Mutating a minibinder against a RidA family protein

The target was a RidA family protein from Burkholderiales: MGNLICSSGIGGKDPADGQLPPDAASQARLAFDNMERLLEAGGATLADVAKLTVYAKDNSVRQAINTEWLRCFPDAADRPARHILIQDLQHGMWLQLEFIALIQKAG

The starting design was a 94-residue minibinder: NNNDDDSQSYTATLSIRLADEDEPVVLSKELPNKREVKRFFRALFEELQARGGILEELPPVVFEEDGKAVLINSARYTAPDGTQYIIQVRLVAQ

All structures and binding effects described here were predicted from computer models of the interface, and none was measured.

The first variant, A69Q + A75Q, was predicted to bind about as well as the starting design. On a binder strand, A69 had rested against target L4. Glutamine kept that contact, reached target G2 and hydrogen-bonded to the backbone of N3 and L4, while Q75 only grazed the target. Losses elsewhere, including binder P60 against target I100, may have offset these additions. The starting design remained the reference, the best so far and the base for further mutations.

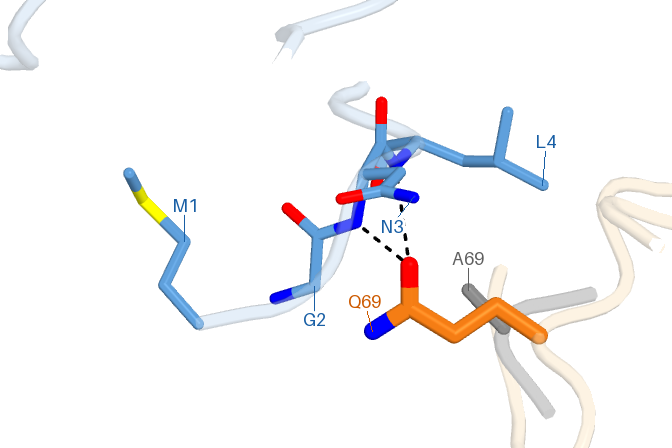
A69Q near target G2, N3 and L4, with the old side chain gray, the new one orange and target residues blue. Here and below, any dashes link polar atoms that lie close in one sampled model; the text goes by what most predictions agree on, which may be fewer bonds.

K34R + F41S + F45A + V70M was strongly disfavored by the calculation, which found no reliable binding arrangement. On the binder's second helix, K34 had formed a salt bridge with target D48, F41 had lain against target K51 and I100, and F45 against K51 and H83. Arginine preserves the charge, so removing both aromatic rings seemed the likelier cause, though the mutations were not separated.

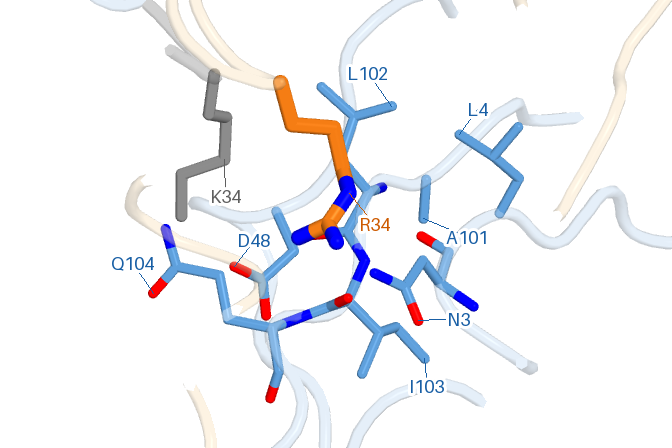
K34R overlaid on the reference pose, near target D48 and L102.

D4N + F45S + E57D + V70K was expected to be a weaker binder. S45 hydrogen-bonded to target H83 but gave up the phenylalanine's contact with target K51, and binder F41 also lost touch with that lysine. The shorter D57, on a strand, retained the salt bridge to K51 and hydrogen bonds to target T53 and H83. Binder positions 4 and 70 had little or no contact. Thinner packing around K51 may have contributed.

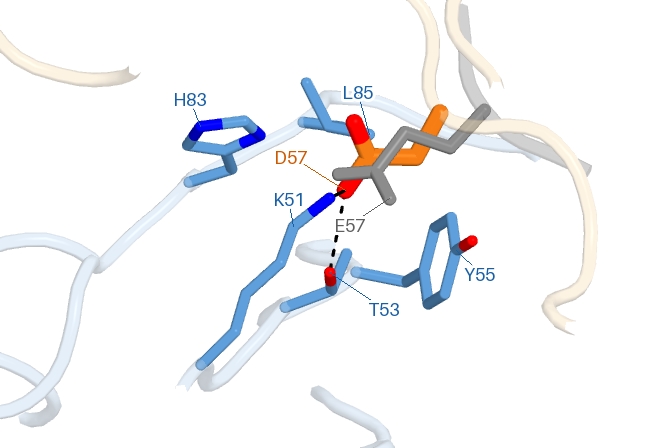
E57D beside target K51, T53 and H83.

Y10T + R42H + V62W + L91V brought a large predicted loss. Binder strand residues Y10, V62 and L91 had all touched target L4, while R42 on the helix had hydrogen-bonded to the backbone of target R79 and leaned on P80 and A81. The variant could not be placed with confidence. Resizing the side chains around L4 could have spoiled the fit, as could shortening the arginine.

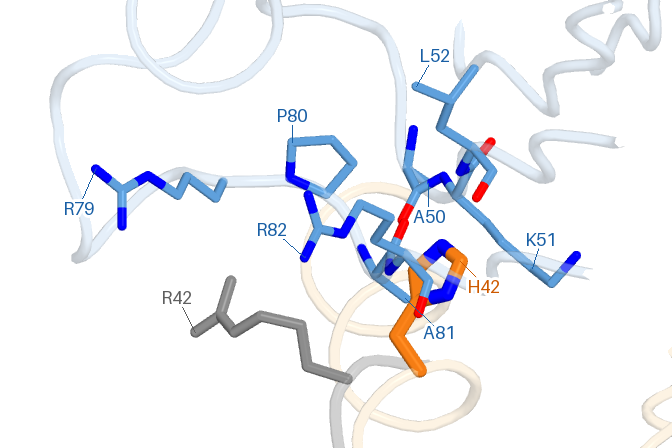
R42H overlaid on the reference pose, near target R79, P80 and A81.

R35K + K38L + F41W + E64Q was predicted to bind much more weakly, with no dependable model of the complex. On the binder helix, K38 had made a salt bridge with target D78 and hydrogen bonds to the backbone of A47 and D78, none of which a leucine side chain can supply. Tryptophan enlarged the ring that had faced target K51 and I100, whereas R35 and E64 had been peripheral. Losing the lysine was a plausible but unproven cause.

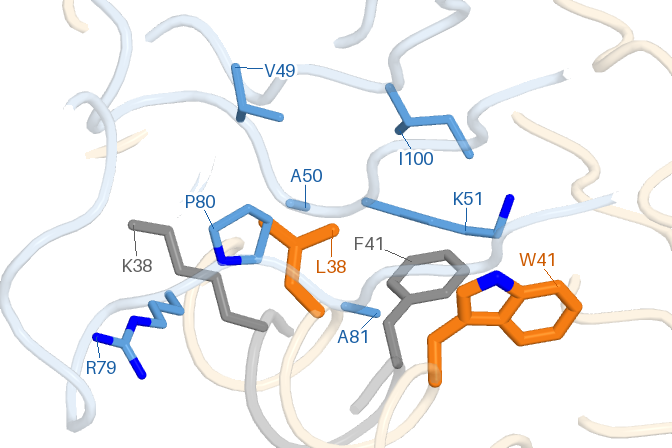
K38L and F41W overlaid on the reference pose, near target A50, K51 and I100.

D5N + K34S + R35K + L71S was predicted to impair binding severely, and its placement was uncertain. Serine at binder position 34 could not replace the salt bridge to target D48 and offered less surface to target L102. On a strand, L71S put a small polar group where leucine had met target L4 and I100. Either change seemed more consequential than those at the marginal positions 5 and 35.

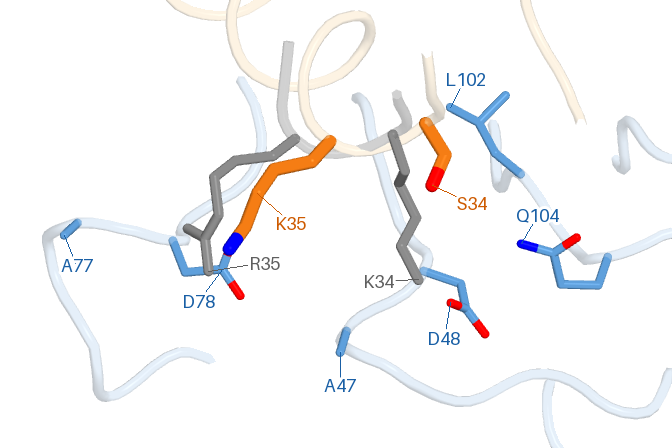
K34S and R35K near target D48, A77 and L102.

V37H + F41R + R42Q + V70E was expected to be a far weaker binder and yielded no trustworthy complex. Binder V37 had made a nonpolar contact with target L102, which histidine might suit poorly. F41R brought a positive charge toward target K51 and I100, risking repulsion from the lysine, and R42Q shortened the side chain that had reached the backbone of target R79.

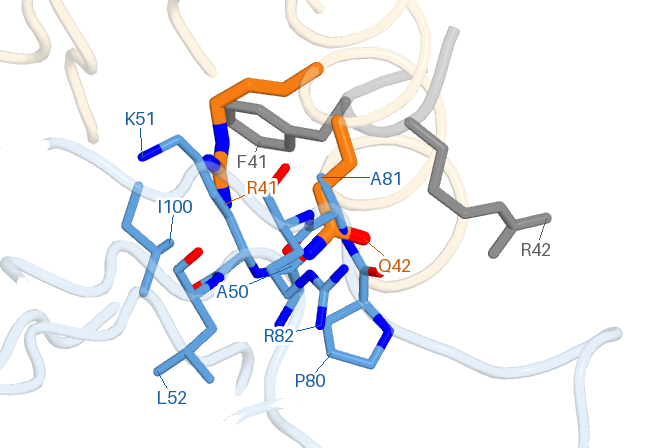
R42Q and F41R overlaid on the reference pose, near target K51, P80 and I100.

K34A + K38M + F45E + E57D also produced a large predicted loss, without a credible binding arrangement. The binder lost both lysines that had paired with target D48 and D78, and gained an acid at position 45 on the same helix. This probably left it poorly matched to those aspartates. D57 had already proved able to keep the glutamate's polar contacts in an earlier model.

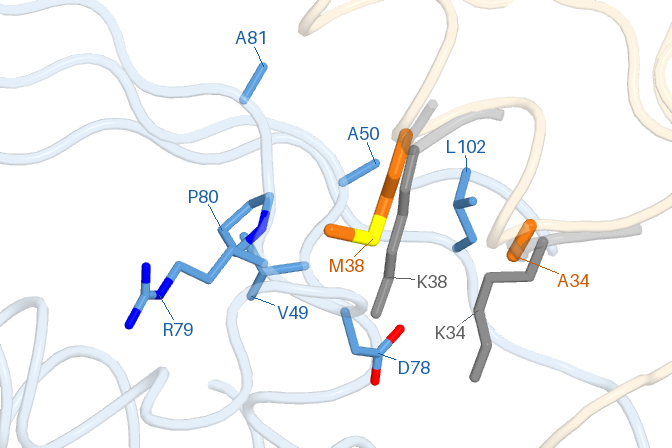
K38M and K34A overlaid on the reference pose, near target A50, D78 and L102.

L91R alone was heavily disfavored by the calculation, leaving the binder's placement unresolved. The leucine, on the binder's last strand, had sat against target L4. A long, charged side chain was presumably hard to accommodate in that nonpolar setting, though it might also have disturbed the binder's own fold.

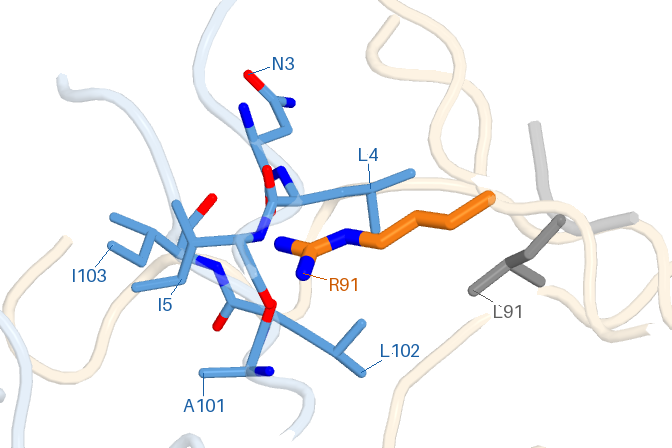
L91R overlaid on the reference pose, near target L4 and L102.

L71K was predicted to bind far more weakly, again without a convincing complex. Binder L71 had spanned target L4 and I100. Lysine has a nonpolar stem, but burying its charged tip between such residues would be costly, which probably explained the result.

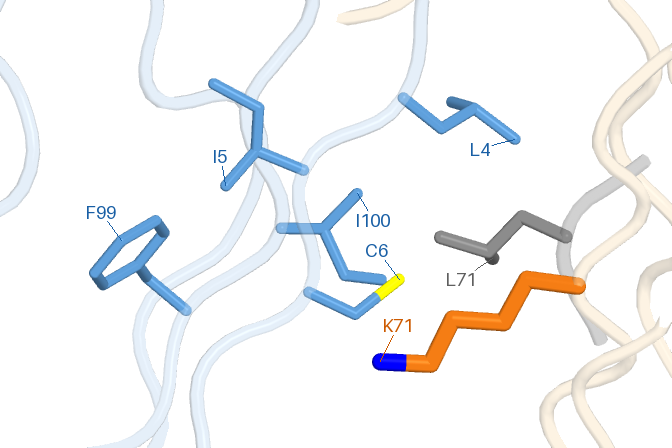
L71K near target L4, C6 and I100.

F41S + A93E was predicted to impair binding greatly, and no reliable arrangement emerged. Serine removed the binder ring that had covered target K51 and I100, while glutamate put a charge where the small strand residue A93 had touched target L4. Either could have undermined the nonpolar packing.

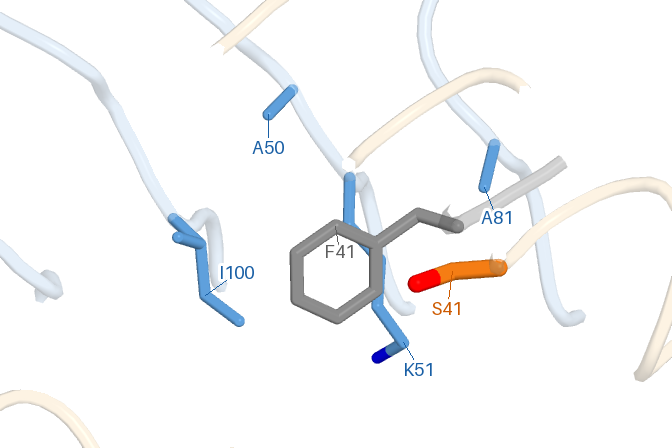
F41S overlaid on the reference pose, near target K51 and I100.

D5S + R35Q + K38H + L91F was expected to be a much weaker binder and could not be positioned reliably. Histidine is shorter than lysine and mostly neutral, making it an unlikely substitute for binder K38 opposite target D78. Phenylalanine kept position 91 nonpolar but may have crowded target L4. D5 and R35 had only skimmed the target.

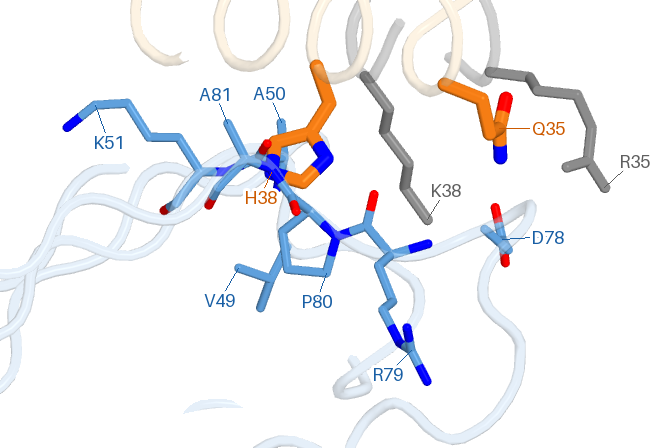
K38H and R35Q overlaid on the reference pose, near target A50 and D78.

F45N + D66G + A69Q + A75Q was favored by the calculation and became the reference. Where binder F45 had lain against target K51 and H83, asparagine touched A81 and hydrogen-bonded to the backbone of R82. Q69 again bonded to the backbone of target N3 and L4, and the loop residue G66 made no lasting contact. Binder N73 gained a hydrogen bond to target K51, while E57 lost its bond to target T53 and P60 slipped off target I100. Since the two glutamines had been neutral by themselves, the gain presumably involved N45, G66 or the combination.

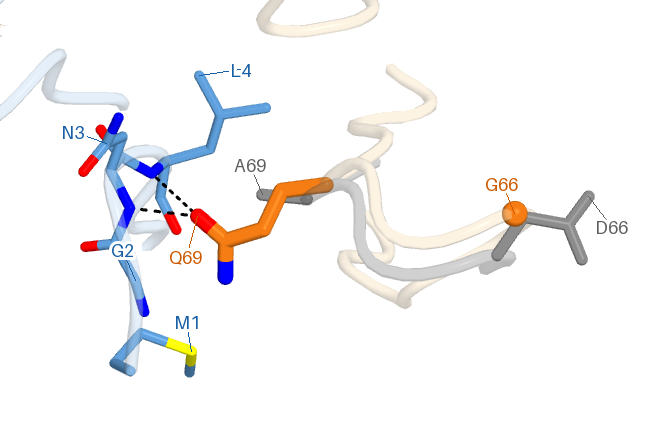
A69Q and D66G, with target M1, G2, N3 and L4.

L71Q, made on this new reference, gave a large predicted loss and no dependable complex. Glutamine is uncharged and close to leucine in size, yet it fared as poorly as lysine had. This suggested that polarity itself was unwelcome at the binder position facing target L4 and I100.

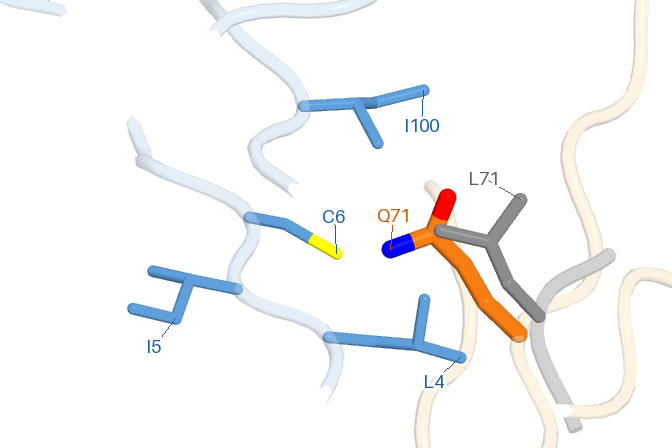
L71Q near target L4, C6 and I100.

P60V was predicted to bind more tightly and was carried forward. In the reference, this binder loop proline touched only target C6. Valine kept that contact and restored the one with target I100. Its branched nonpolar side chain probably filled the space better, and as the sole mutation it could be credited with the gain.

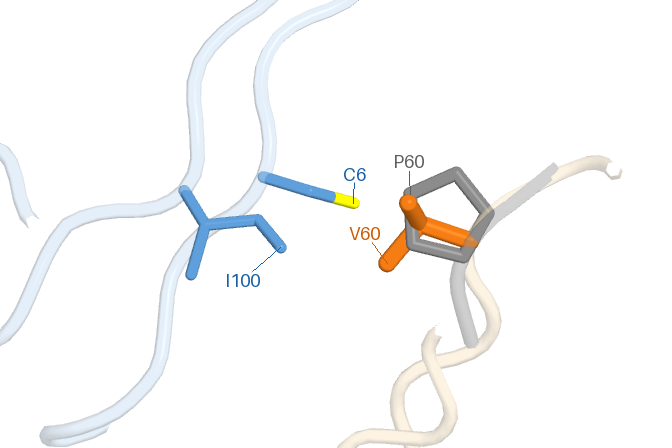
P60V beside target C6 and I100.

E30K + F41W was predicted to improve binding and became the next reference. Binder F41 had by now been touching target A50 and K51, and the larger tryptophan added A81 and I100. Neighboring R42 also settled against target R79. Position 30 had no persistent contact before or after, so tryptophan was the likelier contributor, although an effect of the charge reversal could not be excluded. The earlier loss with F41W had thus probably come from its companion mutations or the different background.

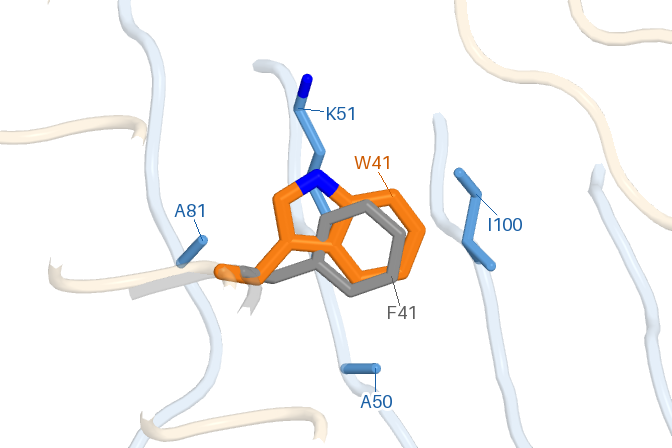
F41W among target A50, K51, A81 and I100.

L55T was disfavored by the calculation. The binder's strand leucine had rested on target H83, and threonine replaced that packing with a hydrogen bond. Binder R42 lost contact with target R79, N45 with target A81, and Q49 lost its bond to the backbone of target R82. The new hydrogen bond apparently did not compensate for a looser fit along the helix.

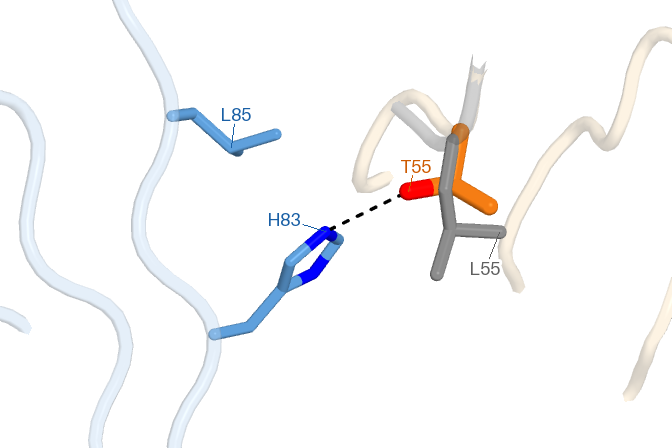
L55T beside target H83 and L85.

D5S left predicted binding essentially unchanged and was not kept. Neither aspartate nor serine at this position, in the binder's first helix, made sustained contact with the target, consistent with the lack of effect.

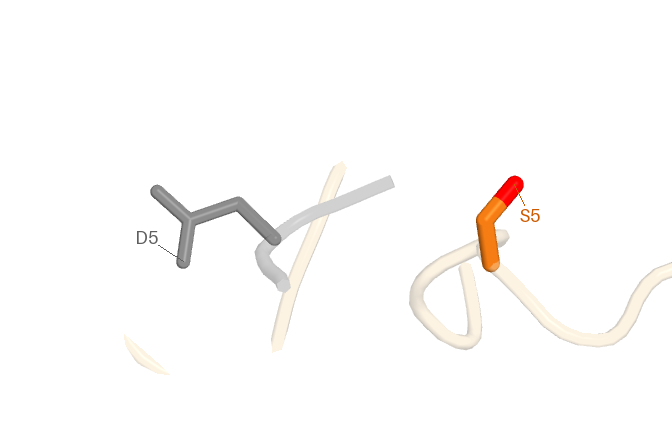
D5S with the old binder overlaid on the new pose, and no target residue close enough to draw.

The best design overall carried E30K + F41W + F45N + P60V + D66G + A69Q + A75Q. It was predicted to bind far more tightly than the starting design, with a confidently modelled interface.

Its sequence was: NNNDDDSQSYTATLSIRLADEDEPVVLSKKLPNKREVKRFWRALNEELQARGGILEELPVVVFEEGGKQVLINSQRYTAPDGTQYIIQVRLVAQ

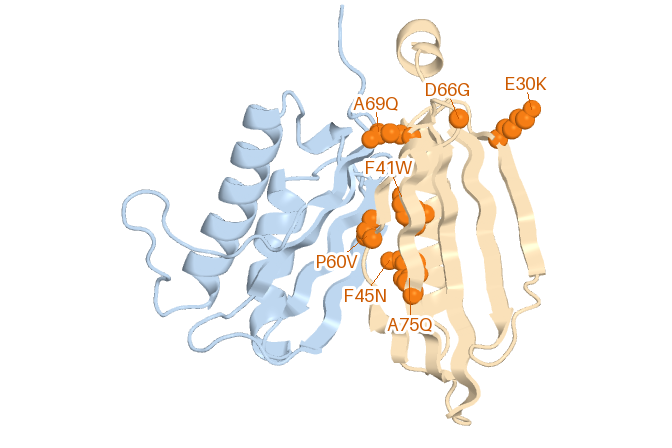
The final complex, with the target pale blue, the binder pale orange and side chains that differ from the start as orange spheres.

For this target, the predictions favor nonpolar coverage of L4, C6 and I100, with leucine at binder position 71 and valine at 60. They also favor keeping L91, a large aromatic at 41 over target A50, K51, A81 and I100, and leucine at 55 against target H83. Single mutations support the choices at 55, 60, 71 and 91, while the preference for tryptophan at 41 is less direct.

Around that packing, the favored design pairs binder K34 and K38 with target D48 and D78, and binder E57 with target K51. Binder R42, N45, Q49 and Q69 supply hydrogen bonds to the target backbone, though none of these polar residues was tested alone. The predictions argue against putting charges at 71, 91 or 93, making 71 polar, shrinking 41, removing the helix lysines, or trading the packing at 55 for a hydrogen bond.